An arginine on a loop, flanked by an isoleucine, is the most distinctive residue of this site on the target, a bacterial HIT domain-containing protein. The rest of the site combines polar and nonpolar loop residues with side chains from helices and strands. The binder is a nanobody, numbered sequentially along its chain rather than by an antibody scheme. All structures and binding outcomes here are predictions, untested by experiment.

Target sequence: MSDHTNCVFCGIVRGDIPAIRVHEDAATLAFMDIRPASPGHTLVIPKIHAPDLLAISEADLCAVTIVAQRIARAVHQALAPDGIRIMQTNGAAAGQTVFHYHVHIIPMQDGQRVGTHGHEHAQPEQIKALAARIAAALKS

Starting nanobody: QLQLVESGGGLVQAGGSMRLSCAASRNSEYFEMGWHRQAPGKQRELVAKIFGKMTDYADSVKGRFTISRDNTKNTVYLQMNSLKVEDTAVYYCAAKDPFSGEEYWGQGTQVTVSS

The two are predicted to dock like this:
């Protein structure tokens, strides 16, 4: 079976676990990070479980990468950050905490220190508002 | 950061019912929420957990206990039916960040089941 019942991202894909979604297609899902490193921090994942870059199929890697580019463009248009960090980690030693391949899209401001996640859950209504702006930019 | 406050505990006769509540200080929708219990001289054990639509129960309480949540009130409930003397324990509410693994615990509420 391709889905893993203990994987939190697989649970999000199935709709069993809540997430603030930004984009979905046949192969991929994009949703907001709830402990954002910065406002607008977005994640892009394949729907089919693969733990990391070493395991993901070429087809899913390409699909995720194309969607990550689309999300980054939407973030640029909607939020006008000073820069955008794209990152992906493999293994606990590299900081990976969820073992389902995911690409981080992190809006950055001048002088901001680099980090993967914030220390606290952001307020869901603030995240939903950012998600709506990003989603609108994806349509334009 | 997240604070949890349990209520609803007390004394109940065996065979009776009781509902515990756990109020979170802020939005708890995106946390795995659960109930644990610790009887005197025993290790703390999972009773029930809920995350989104997913629930899980300890074998000893299946069919008797039901976990539920009301996200509009940031509250999680444990409905305990057909209570046994063996259910006597301090019951703790817990929240777990499913992404970081960070855990938050309440102070506990005593449940005493008398024969």
């Amino acid at each position: 079976m391709s889905d893993h019942t203990n994987c939190v991202f697989c649970g999000i894909v199935r709709g069993d676990i809540p997430a603030i979604r930004v984009h979905e297609d046949a192969a991929t899902l994009a949703f907001m990070d709830i402990r954002p490193a910065s406002p607008g921090h977005t994640l892009v994942i394949p729907k089919i479980h693969a733990p990391d870059l070493l395991a993901i199929s070429e087809a899913d890697l390409c699909a995720v990468t194309i969607v990550a580019q689309r999300i980054a463009r939407a973030v640029h248009q909607a939020l006008a950050p000073d820069g955008i960090r794209i990152m992906q980690t493999n293994g606990a030693a590299a900081g990976q905490t969820v073992f389902h391949y995911h690409v981080h899209i992190i809006p950055m401001q001048d002088g901001q220190r680099v980090g993967t996640h914030g220390h606290e859950h952001a307020q869901p209504e603030q995240i939903k508002a950012l998600a709506a702006r990003i989603a609108a930019a994806l349509k334009s | 950061q997240l604070q949890l406050v349990e209520s609803g505990g007390g004394l109940v006769q065996a065979g009776g019912s009781m509902r515990l509540s756990c109020a979170a200080s802020r939005n708890s929708e995106y946390f795995e929420m659960g109930w644990h219990r610790q009887a005197p001289g025993k290790q703390r054990e999972l009773v029930a957990k809920i995350f989104g639509k997913m629930t899980d129960y300890a074998d000893s309480v299946k069919g008797r206990f039901t976990i539920s949540r009301d996200n509009t009130k940031n509250t999680v409930y444990l409905q305990m039916n057909s209570l046994k003397v063996e259910d006597t324990a301090v019951y703790y509410c817990a929240a777990k960040d499913p992404f970081s693994g960070e855990e938050y615990w309440g102070q506990g509420t005593q449940v005493t089941v008398s024969s």

Each mutant is made from, and compared with, the template: the best nanobody so far, initially the starting sequence.

The first mutant changes Glu29 to Gln and Tyr30 to Leu in CDR1. Both original residues touch target Pro18, and the tyrosine also reaches Ile20, Ile34 and Pro124. Under these changes, predicted affinity falls sharply, and no reliable binding pose emerges. Leucine may be too small to span the ring's nonpolar patch, although the two effects cannot be separated.

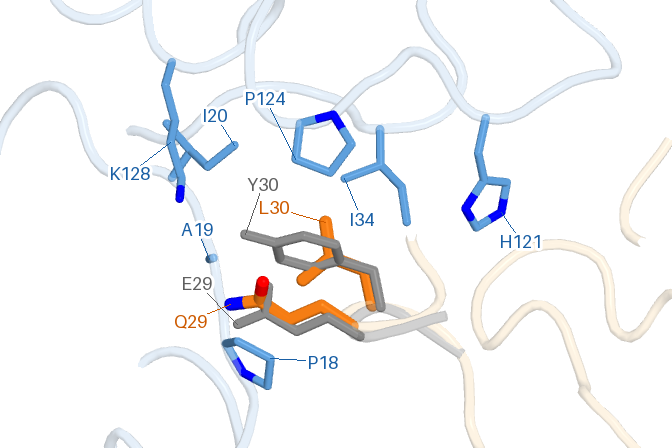
Glu29 to Gln and Tyr30 to Leu, with old side chains gray, new ones orange, and target residues, including Pro18, Ile20, Ile34 and Pro124, blue. Only one of the repeated predictions is pictured each time, with dashes for its possible hydrogen bonds; the text counts only contacts that most of the models share.

Gly52 to Ile alters a CDR2 residue that only grazes target Asp16, Ile17 and Pro18. Modelled engagement of the target wanes severely, and the nanobody cannot be placed with confidence. A branched side chain probably finds no room so close to this target loop.

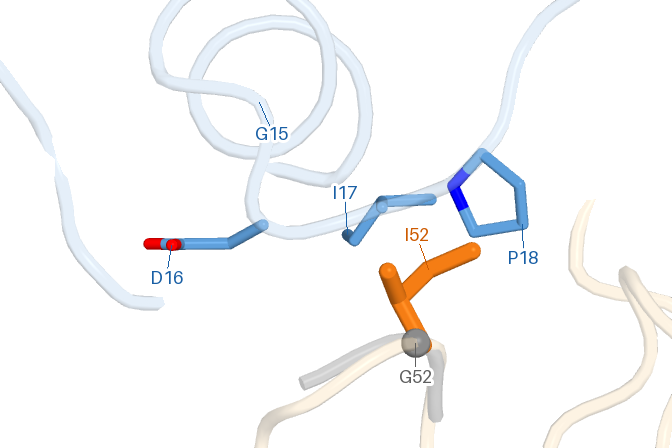
Gly52 to Ile, overlaid on the template's pose, beside target residues Gly15 through Pro18.

Arg26 to Lys replaces a CDR1 residue that lies against target His121 and hydrogen-bonds to its backbone. In the prediction, this mutant looks like a wash, and the template stands. Lysine instead forms a salt bridge with target Glu120, apparently an even trade.

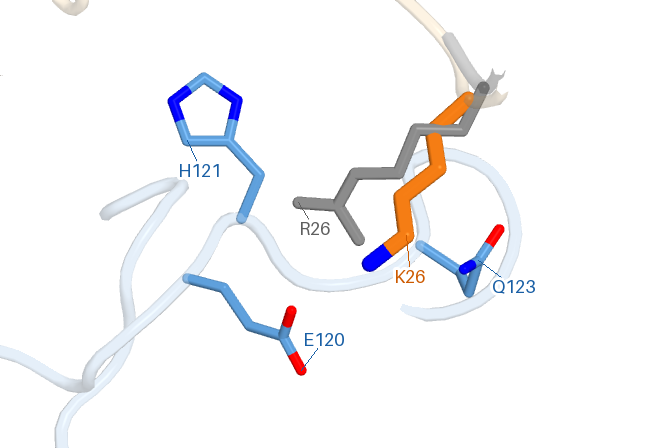
Arg26 to Lys, with target Glu120, His121 and Gln123.

In CDR3, Ser100 to Arg replaces a hydrogen-bond partner of target Arg35. Under this change, predicted affinity rises greatly, and the mutant becomes the template. Arg100 forms a salt bridge with target Asp33 while lying against Arg35, so its length and charge probably explain the gain. Elsewhere, binder Tyr30 gains contact with target Ala19, binder Pro98 meets target Ile34, and binder Phe99 exchanges target Val98 for target Phe31.

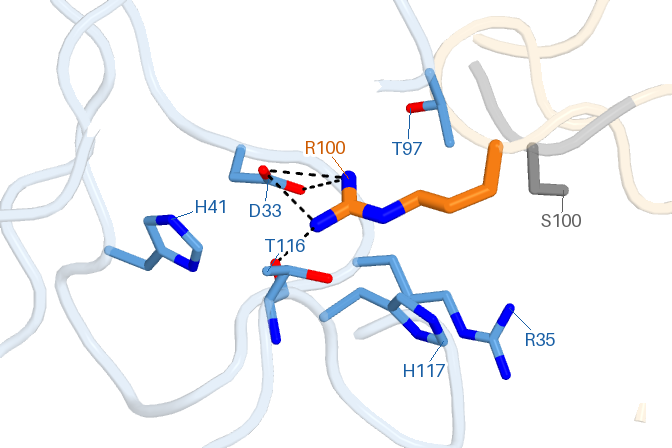
Ser100 to Arg, with target residues including Asp33, Arg35 and His117.

The next mutant pairs Tyr30 to Phe with Met54 to Leu. The tyrosine covers target Pro18, Ala19, Ile20, Ile34 and Pro124, and the methionine rests on target Asp16 and Ile17. Computed engagement weakens, so neither change is kept. The new residues retain all these partners except Ala19, but other binder contacts lapse: Phe51 with target Val8, Pro98 with target Ile34, and Phe99 with target Phe31. Either change might subtly disturb how the loops sit.

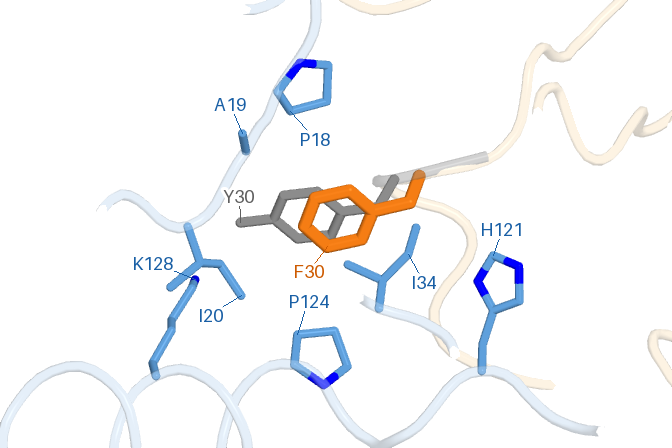
Tyr30 to Phe, with target residues including Pro18, Ala19, Ile20 and Ile34.

Asn27 to Phe and Phe51 to Arg replace residues that touch, respectively, target Pro124 and the target's Val8 and Ile17. This mutant looks like a long step backward in predicted binding. Phe27 finds no stable partner, Arg51 keeps only Ile17, and the pose shifts. Despite some new contacts, binder Tyr30 leaves target Ile34 and Pro124, and binder Met54 leaves target Asp16. A charge on a nonpolar patch could be responsible, as could the bulk at position 27.

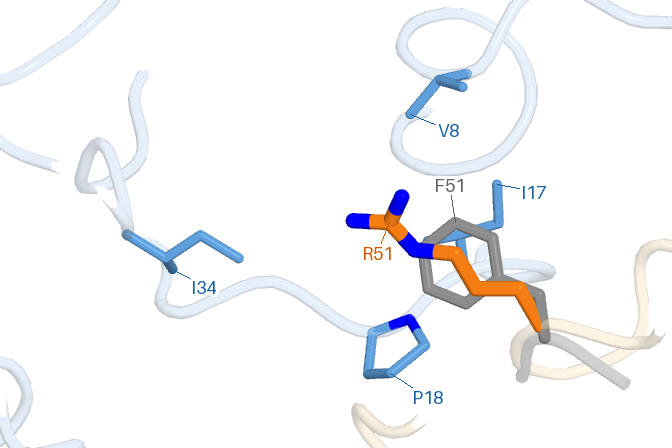
Phe51 to Arg, with target Val8, Ile17, Pro18 and Ile34.

Glu29 to Trp comes with Gly52 to Pro. In the template, the glutamate merely brushes target Pro18 and Lys128, and the glycine skirts target Asp16 through Pro18. Under this pair, expected affinity drops steeply, leaving no credible pose. Proline may distort or crowd CDR2, consistent with the isoleucine result, though the tryptophan may also contribute.

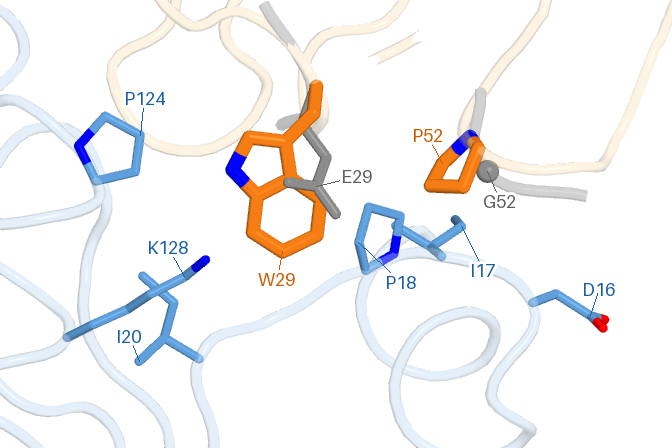
Glu29 to Trp and Gly52 to Pro, overlaid on the template's pose, near target Asp16, Ile17, Pro18 and Lys128.

Phe51 to Pro and Tyr104 to Thr remove one ring from target Val8 and Ile17 and another from target His121. Predicted engagement wanes drastically, and the model settles on no dependable arrangement. Proline could disrupt the CDR2 backbone as well as sacrificing packing, but its effect is not isolated.

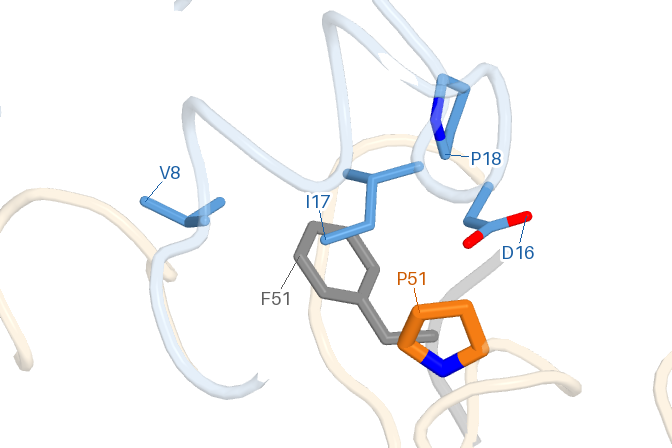
Phe51 to Pro, overlaid on the template's pose, with target Val8, Asp16, Ile17 and Pro18.

Phe99 to Gln alters a CDR3 residue surrounded by target Val8, Phe9, Ile12, Phe31, Asp33, Ile34 and Leu43, with its backbone hydrogen-bonded to target Thr97. As modelled, the mutant looks like a major setback. Glutamine retains Asp33, Ile34 and the Thr97 bond and adds a hydrogen bond to the Ile34 backbone, while binder Pro98 gains target Val8. These additions seem poor compensation for vacating a hydrophobic pocket.

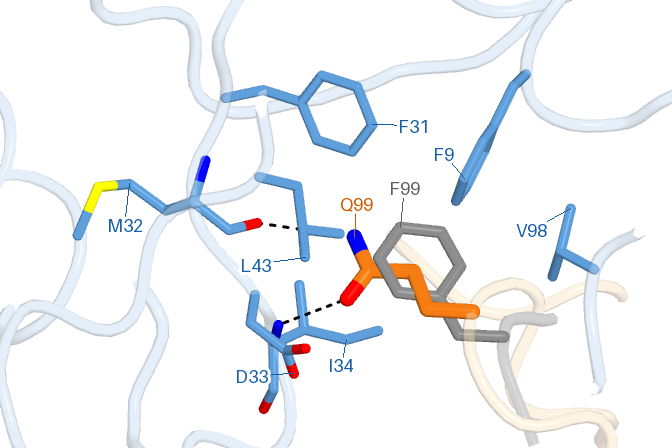
Phe99 to Gln, with target residues including Phe9, Phe31, Asp33 and Ile34.

Phe99 to Leu puts an aliphatic side chain in place of the same pocket-filling ring. Under this change, computed affinity goes down, and the phenylalanine stays. Leucine preserves the backbone bond to target Thr97 but packs only against target Phe9, and binder Pro98 loses target Ile34. Its nonpolar character probably suits the pocket better than glutamine does, yet it lacks the ring's reach.

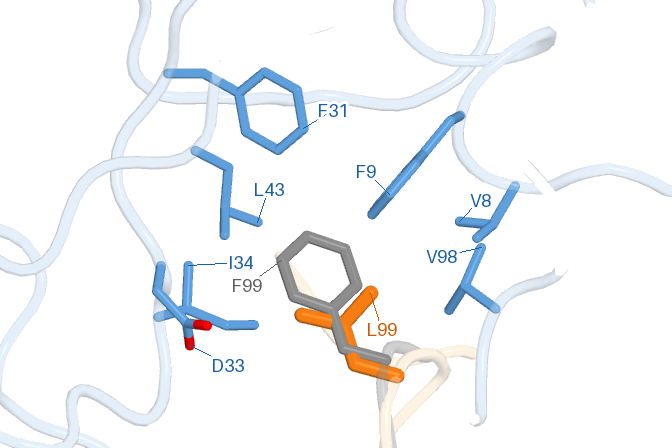
Phe99 to Leu, with target residues including Val8, Phe9, Phe31 and Leu43.

Asn27 to Lys and Tyr104 to His replace residues lying against target Pro124 and His121, respectively. Modelled engagement diminishes greatly, with no trustworthy pose from which to read a cause. Both mutants that replace Asn27 fare badly, which suggests that it matters, but each carries a second change.

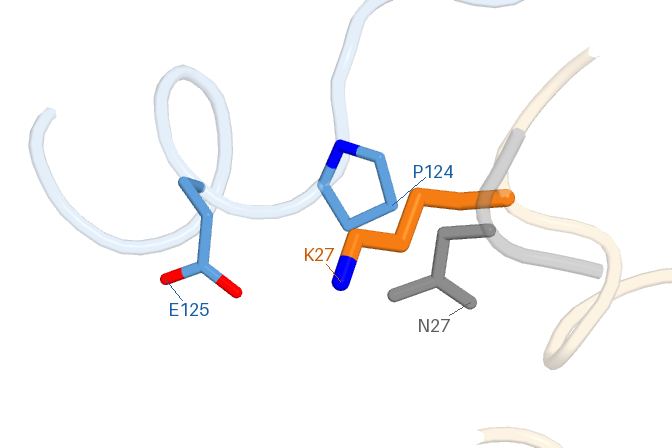
Asn27 to Lys, with target Pro124 and Glu125.

Lys53 to Arg alters a CDR2 residue that rests on target Asp16 and shares a backbone-to-backbone hydrogen bond with it. The mutant looks like a draw in predicted binding and is not retained. Arginine keeps both interactions, presumably because a main-chain bond is indifferent to so conservative an exchange.

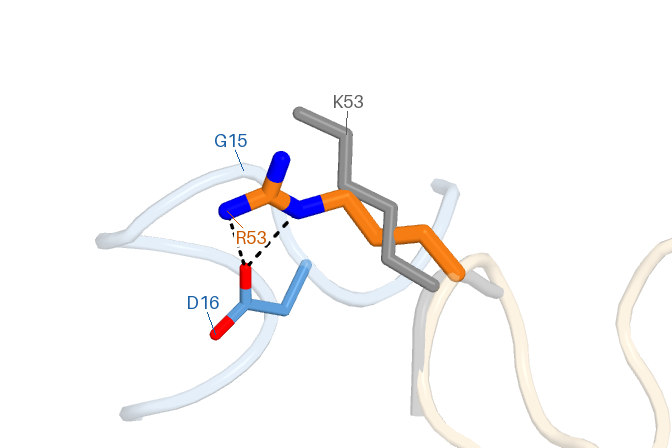
Lys53 to Arg, with target Gly15 and Asp16.

Tyr104 to Lys, made alone, removes the CDR3 ring that touches target His121. Under this change, predicted affinity holds steady, and the template is unaltered. Lysine makes no lasting target contact, implying that the ring contributes little. The earlier losses involving position 104 may therefore owe more to their companion changes.

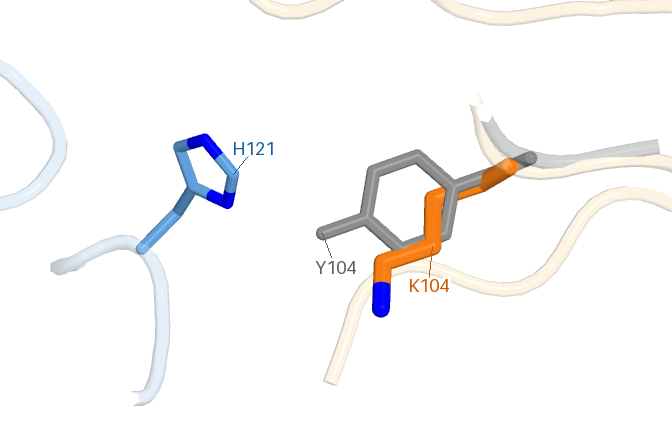
Tyr104 to Lys, with target His121.

Phe51 to Leu replaces the CDR2 ring spanning target Val8 and Ile17. Computed engagement intensifies, and this mutant becomes the template. Leucine touches only Ile17, so the contacts do not explain the gain. A smaller side chain that remains nonpolar may simply fit more comfortably.

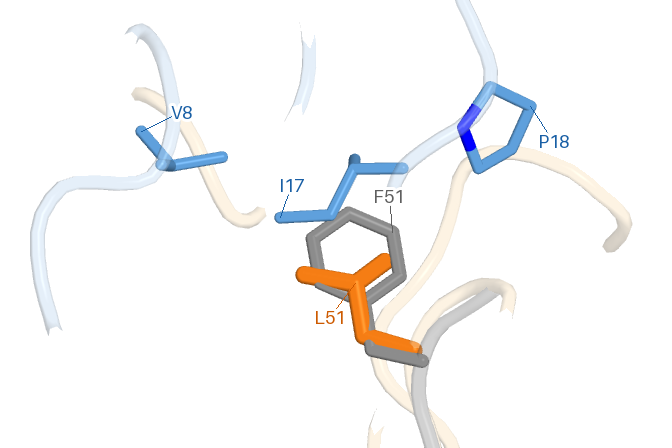
Phe51 to Leu, with target Val8, Ile17 and Pro18.

Phe99 to Tyr and Tyr104 to Leu alter the ring in the target's hydrophobic pocket and the ring against target His121. In the prediction, this mutant looks like an improvement, and both changes enter the template. Tyr99 keeps the pocket contacts and the bond to target Thr97, Leu104 has no consistent partner, and binder Arg100 gains a hydrogen bond to the backbone of target Arg35. A slightly reseated CDR3 could account for the gain, but neither change can be credited alone.

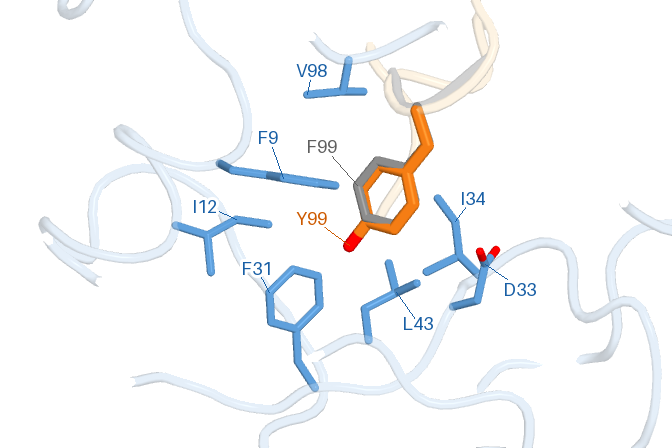
Phe99 to Tyr, with target residues including Phe9, Ile12, Phe31, Asp33 and Leu43.

Gly52 to Ala adds a methyl group where the binder skims target Asp16, Ile17 and Pro18. Under this change, expected affinity falls heavily, and the glycine is retained. Alanine touches Pro18, but binder Lys53 and Met54 both lose target Asp16, and the backbone hydrogen bond goes with it. As with the other replacements here, the likely reason is that CDR2 needs glycine's small size or backbone freedom to lie flush against the target.

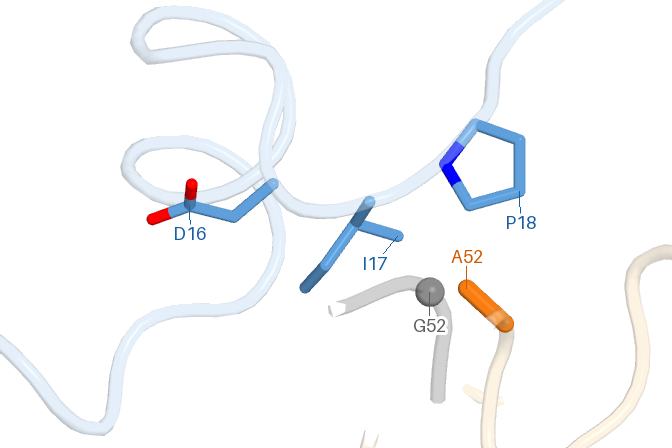
Gly52 to Ala, with target Asp16, Ile17 and Pro18.

The best design in the series carries Phe51 to Leu, Phe99 to Tyr, Ser100 to Arg and Tyr104 to Leu. Its predicted binding is far better than that of the starting nanobody, and its interface is modelled with confidence.

Final nanobody: QLQLVESGGGLVQAGGSMRLSCAASRNSEYFEMGWHRQAPGKQRELVAKILGKMTDYADSVKGRFTISRDNTKNTVYLQMNSLKVEDTAVYYCAAKDPYRGEELWGQGTQVTVSS

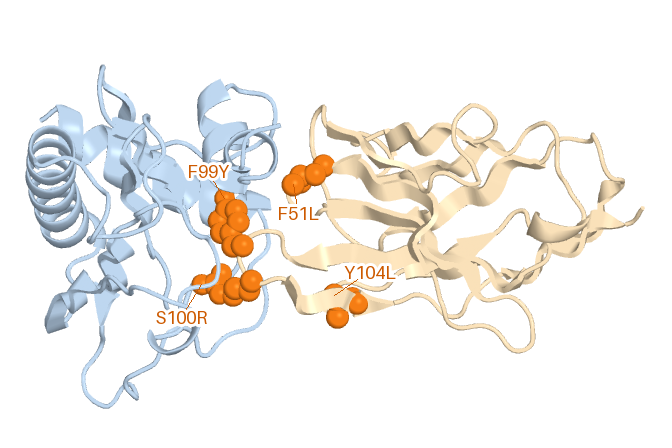
The whole final complex, with the target pale blue, the binder pale orange, and side chains that differ from the start as orange spheres.

The predictions favor a binder anchored by CDR3. Position 99 needs an aromatic ring to fill the pocket around target Phe9, Phe31 and Leu43, and position 100 does best with an arginine that pairs with target Asp33 alongside Arg35. In the final model, binder Glu102 also forms a salt bridge with target Arg35, and binder Asp97 hydrogen-bonds to target His121. In CDR2, the favored arrangement is leucine at 51 against target Ile17, glycine at 52, and a backbone bond from 53 to target Asp16. In CDR1, Asn27 and Tyr30 appear worth keeping, although that evidence comes only from paired changes.

Binder positions 26 and 53 accept either lysine or arginine, and position 104 can do without its ring. The predictions disfavor any side chain at 52, a smaller, nonaromatic residue at 99, especially a polar one, and, less certainly, arginine or proline at 51.